# Nanobody variants against a Pseudomonas DUF5615 protein

The target is a DUF5615 domain-containing protein from Pseudomonas.

Target sequence: MSYRFLIDECLSPKLVRMAHLSGHQATSVRDRGWCGLPDREIIRRTIEGEFTLVTNNSVDFRGTNPPGPGGLFAFEELHAGLLCLNTDQIVMPLEIQTAAFACVLNRLPRDLVNRVLEITAHGDGSHTLVEYELPKN

Starting nanobody, numbered sequentially along the chain: QVQLQESGGGLVQPGGSLRLSCAASGFTSGLSEDSWVRQAPGEGREWVSSIYEELGLIYYADSVKGRFTIARDNVKNTLYLLMDSLKSDDTAVYYCARQDFSGRSESWGQGTQVTVSS

All structures and changes in binding described here are computed rather than measured.

## Round 1: Y59K

Y59K, in the binder's CDR2, is predicted to destabilize the complex severely. Tyr59 lies against the target's helical Glu95 and Thr98 and hydrogen-bonds to the threonine, whereas the lysine variant cannot be placed reliably. A positive charge near Glu95 looks attractive, but a flexible chain probably cannot replace the ring's flat packing surface.

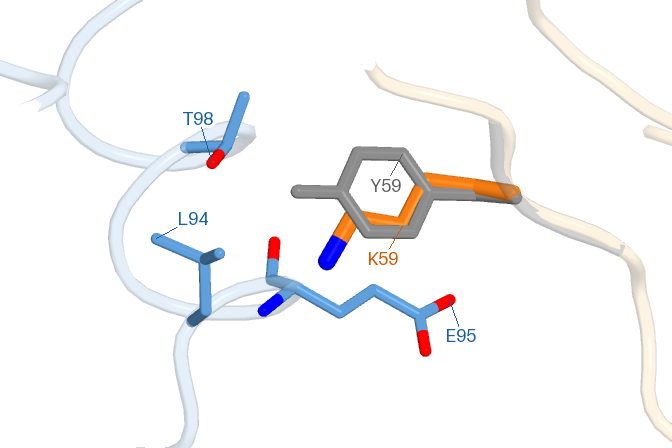
Y59K overlaid on the earlier pose, with the old side chain gray, the new one orange, and target Leu94, Glu95 and Thr98 blue. Throughout, dashed lines are the polar contacts of just the one model drawn; the text follows the consensus of the predictions, so the two can differ.

## Round 2: L57T

With L57T, also in CDR2, computed binding goes down sharply. Leu57 only grazes target Lys14, Leu94 and Thr98, and the variant's pose is uncertain, so the contacts hardly explain so large a loss. Perhaps the shorter, more polar threonine supports the loop less well.

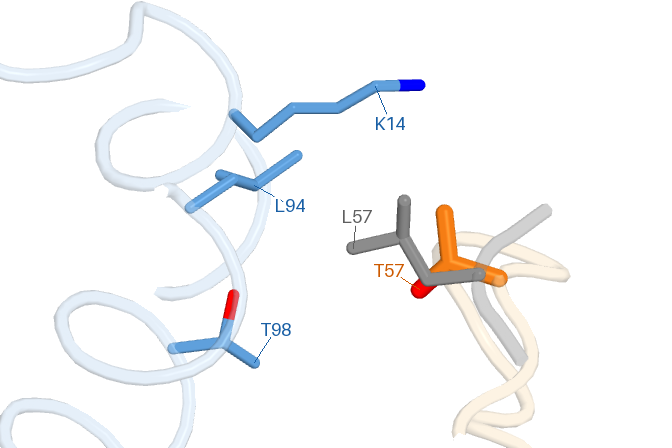
L57T on the earlier pose, beside target Lys14, Leu94 and Thr98.

## Round 3: R104S

The CDR3 mutation R104S sends computed binding far down. Arg104 rests against target Leu108 and hydrogen-bonds to its backbone. No dependable arrangement emerges with serine, which is probably too short to do either job on this target loop.

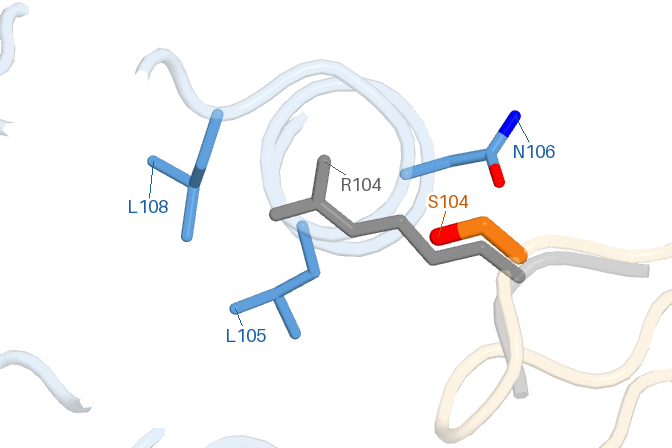
R104S with target Leu105, Asn106 and Leu108.

## Round 4: L55F+F101L

Together, L55F and F101L are predicted to destabilize the complex greatly. In CDR2, Leu55 nestles against target Arg17 and Met18 and makes a backbone hydrogen bond to Lys14. In CDR3, Phe101 covers target Ala102 and Asn106. The variant has no clear binding mode. Crowding at 55 or lost surface at 101 could be responsible.

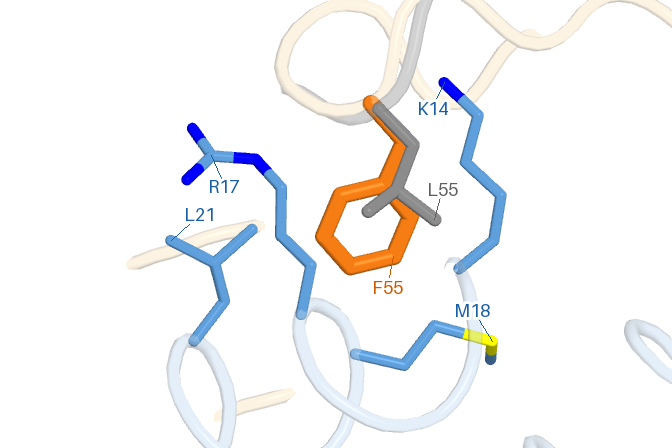
L55F superimposed on the earlier pose, near target Lys14, Arg17, Met18 and Leu21.

## Round 5: L55I+Y59Q

Computed binding goes down with L55I+Y59Q, though less steeply than in the preceding rounds. Isoleucine moves the branch point of the side chain that meets target Arg17 and Met18, while glutamine removes the ring lying on Glu95 and Thr98. Either could loosen the fit, but the new contacts are unresolved.

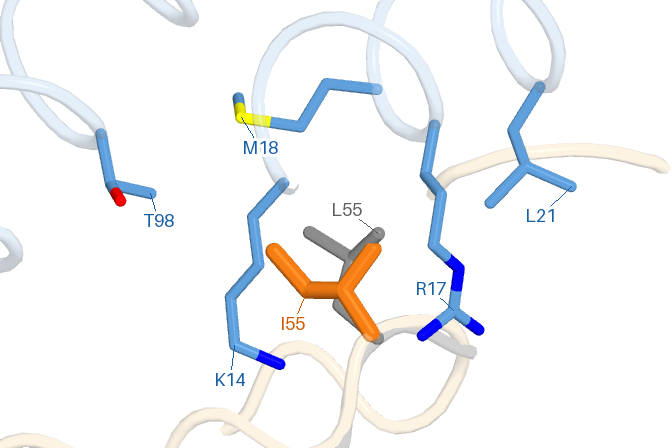
L55I among target Lys14, Arg17, Met18, Leu21 and Thr98.

## Round 6: D100E

D100E, in CDR3, is predicted to stabilize the complex. Asp100 has no persistent contact with the target, and glutamate, with the same charge and one more methylene, just brushes target Asn106. That touch explains little, so the effect may be indirect. The variant becomes the best design so far, and Glu100 is carried forward.

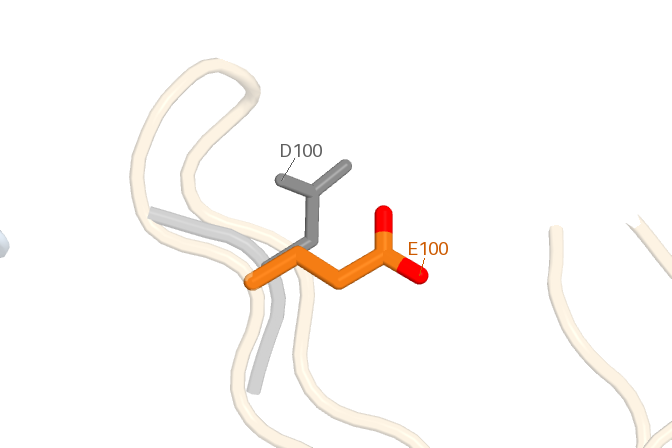
D100E, with no target residue near enough to be drawn.

## Round 7: Y59H

Y59H takes computed binding far below that of the best design so far. Tyrosine's contacts with target Glu95 and Thr98 give way to an ill-defined pose. Histidine is aromatic and can hydrogen-bond, but it is smaller and more polar, which suggests that aromaticity alone is not enough here.

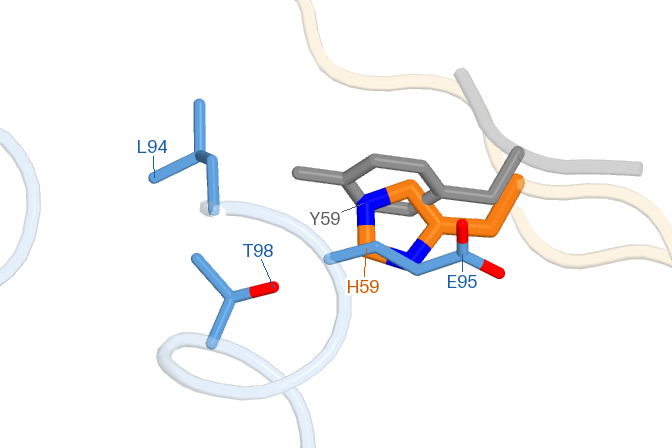
Y59H beside target Leu94, Glu95 and Thr98.

## Round 8: L31F+Y52Q

The pair L31F+Y52Q is predicted to destabilize the complex heavily. Leu31, in CDR1, sits against target Met18 and Leu21, sharing a main-chain hydrogen bond with the latter. Tyr52, in CDR2, leans on target Thr98. With no trustworthy placement for the variant, both excess bulk at 31 and the missing ring at 52 remain plausible causes.

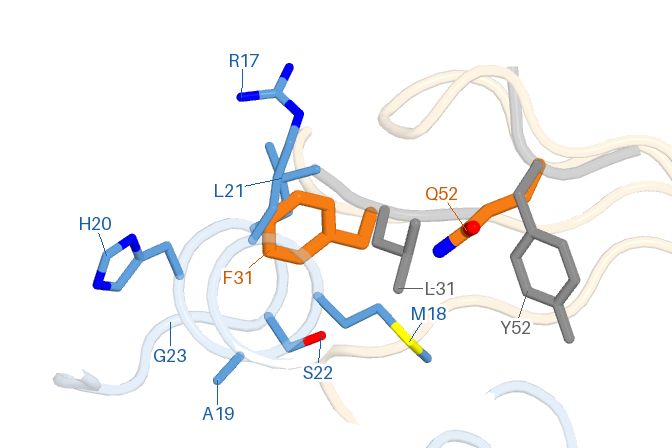
L31F+Y52Q laid over the earlier pose, with the target stretch from Arg17 to Gly23.

## Round 9: F101L+R104S

Combining F101L with R104S drives computed binding steeply down. In the best design so far, Phe101 contacts target Ala102 and Asn106, while Arg104 lies along Asn106 and Leu108 and keeps its bond to the Leu108 backbone. Shortening both leaves the pose in doubt. R104S was already very costly alone, so this says little about leucine at 101.

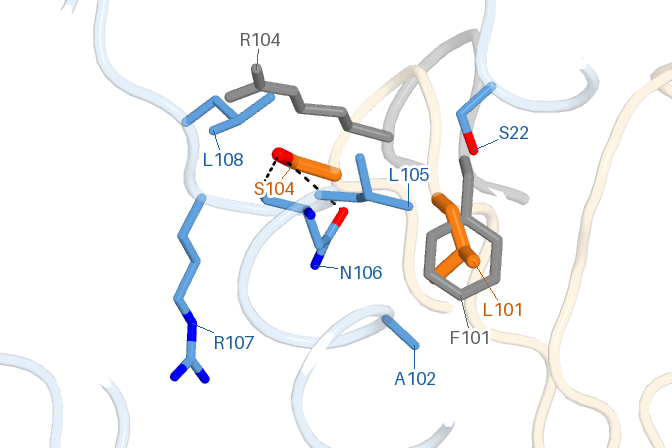
F101L+R104S with target Ser22, Ala102 and Leu105 through Leu108.

## Round 10: Y59R+Q99H

Y59R+Q99H is predicted to destabilize the complex by a wide margin. It replaces both the ring on target Glu95 and Thr98 and the CDR3 glutamine that hydrogen-bonds to target Asn106, and no convincing interface results. Arginine may share lysine's shortcomings at 59, although histidine at 99 could also contribute.

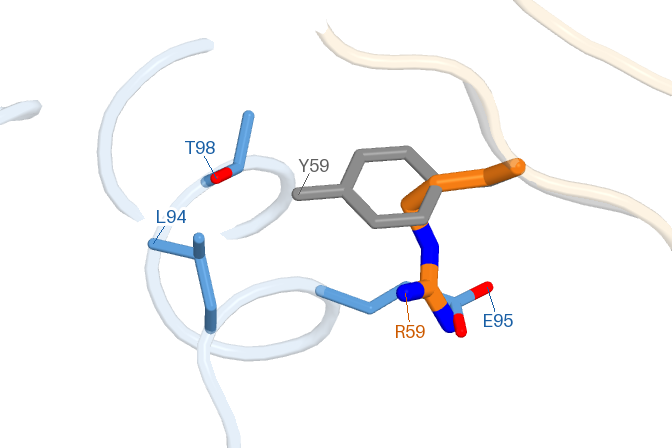
Y59R placed on the earlier pose, facing target Leu94, Glu95 and Thr98.

## Round 11: E54Y+F101M

Computed binding goes down a long way with E54Y+F101M. Glu54, in CDR2, hydrogen-bonds to target Arg17 through its backbone, which tyrosine could in principle also do. Methionine stays hydrophobic but lacks the rigid face that Phe101 presents to target Ala102 and Asn106. The variant's geometry is uncertain, and the two effects cannot be separated.

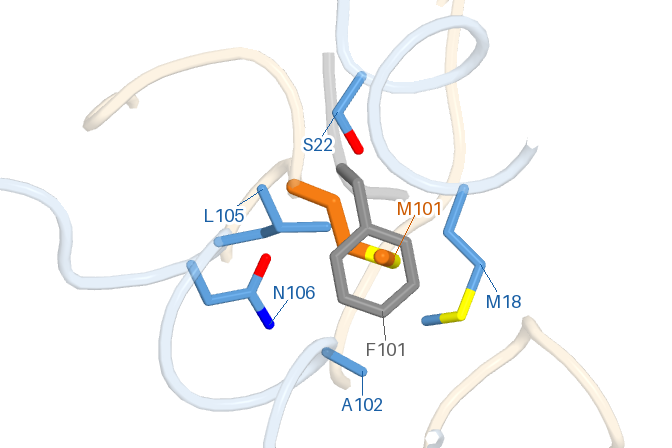
F101M near target Met18, Ser22, Ala102, Leu105 and Asn106.

## Round 12: S102V

With S102V, in CDR3, computed binding goes up. Serine's hydrogen bond to the backbone of target Leu21 is exchanged for valine packing against Ser22, at the end of a helix. The binder also gains packing nearby, Gln99 against target Asn106 and Phe101 against target Ser22. A snugger fit across the loop seems to outweigh the lost bond, and Val102 joins Glu100 in the best design so far.

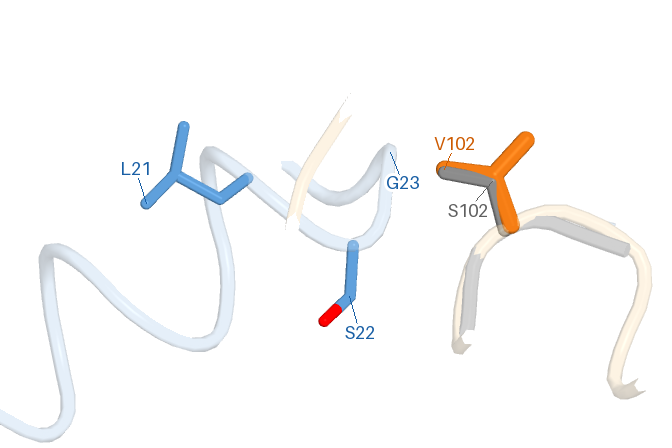
S102V beside target Leu21, Ser22 and Gly23.

## Round 13: Y52A+F101L

Introducing Y52A+F101L is predicted to destabilize the complex drastically. Alanine removes the ring that meets target Thr98, and leucine replaces the one now spanning target Ser22, Ala102 and Asn106. The variant finds no well-defined position. Lost aromatic surface is a likely cause, though neither mutation is tested alone.

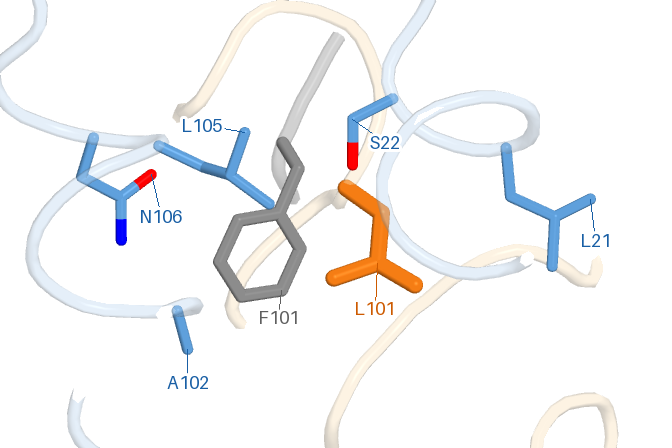
F101L overlaid on the earlier pose, with target Leu21, Ser22, Ala102, Leu105 and Asn106.

## Round 14: L31I+R104V

L31I+R104V brings computed binding down sharply. Isoleucine changes the shape that Leu31 offers target Met18 and Leu21. Valine has neither arginine's reach toward target Asn106 and Leu108 nor a side-chain donor for the Leu108 backbone. That reading agrees with R104S, but the pose is too doubtful to show what either new residue does.

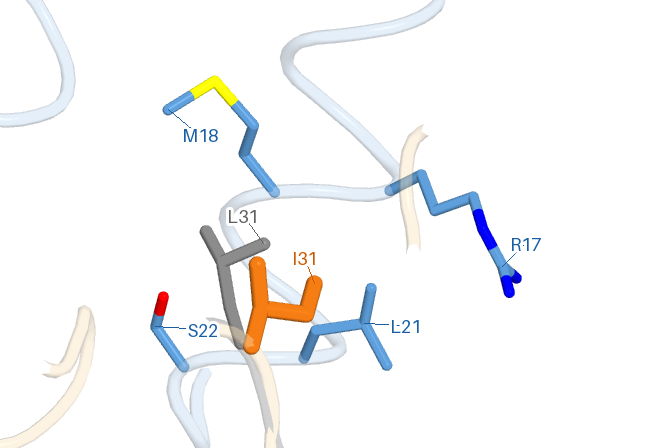
L31I on the earlier pose, near target Arg17, Met18, Leu21 and Ser22.

## Round 15: Y59F+G103S

Y59F+G103S is predicted to stabilize the complex, and both mutations are kept. Phe59 gives up the hydrogen bond to target Thr98, retains the packing against Glu95 and Thr98, and adds Leu94. This suggests that the six-membered ring matters more than the hydroxyl. Position 103, in CDR3, makes no lasting target contact as glycine or serine, but serine could restrain the loop, so the gain belongs to the pair.

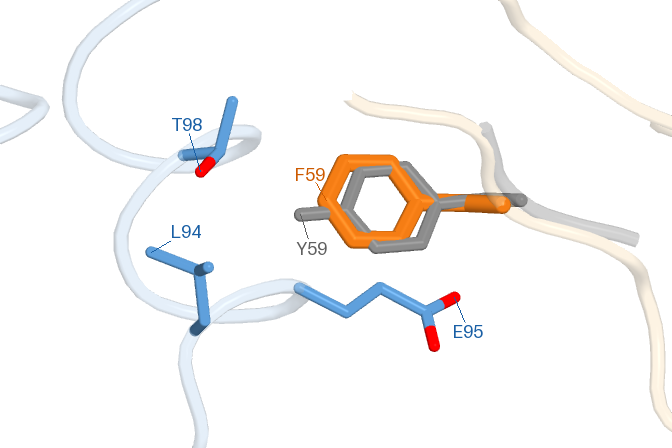
Y59F with target Leu94, Glu95 and Thr98.

## Y59F+D100E+S102V+G103S together

The best design overall carries Y59F+D100E+S102V+G103S. Its computed binding is far above that of the starting nanobody, and its interface is predicted with confidence.

Final sequence: QVQLQESGGGLVQPGGSLRLSCAASGFTSGLSEDSWVRQAPGEGREWVSSIYEELGLIFYADSVKGRFTIARDNVKNTLYLLMDSLKSDDTAVYYCARQEFVSRSESWGQGTQVTVSS

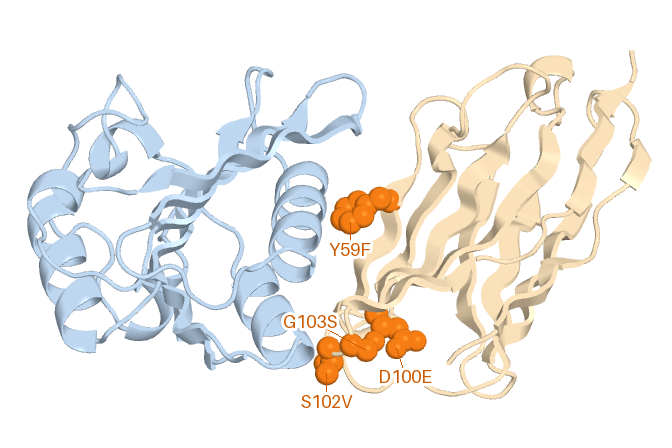
The whole complex, with the target pale blue, the binder pale orange, and the side chains from Y59F+D100E+S102V+G103S as orange spheres.

## What this target wants from a binder

The predictions favor closely fitted hydrophobic side chains against two helical stretches of the target. On one, binder Leu31 and Leu55 cover Arg17, Met18 and Leu21, supported by backbone hydrogen bonds from positions 31, 54 and 55. On the other, binder Tyr52, Leu57 and Phe59 cover Leu94, Glu95 and Thr98. Leucine is favored over threonine at 57, and phenylalanine or tyrosine suits 59.

In CDR3, the predictions favor a small hydrophobic valine at 102 against target Ser22, and a long hydrogen-bond donor, arginine, at 104 to reach the target's Leu108 backbone. Glutamate is preferred to aspartate at 100, for reasons the contacts leave open. The best design also keeps the Gln99 amide on target Asn106 and the Phe101 ring across target Ser22, Ala102, Leu105 and Asn106.

The clearest things to avoid are lysine or histidine at 59, threonine at 57 and serine at 104, each of which greatly lowers computed binding by itself. Replacements at 31, 52, 54, 55, 99 and 101 appear only in unfavorable pairs, so the predictions support keeping those residues without showing that each is essential.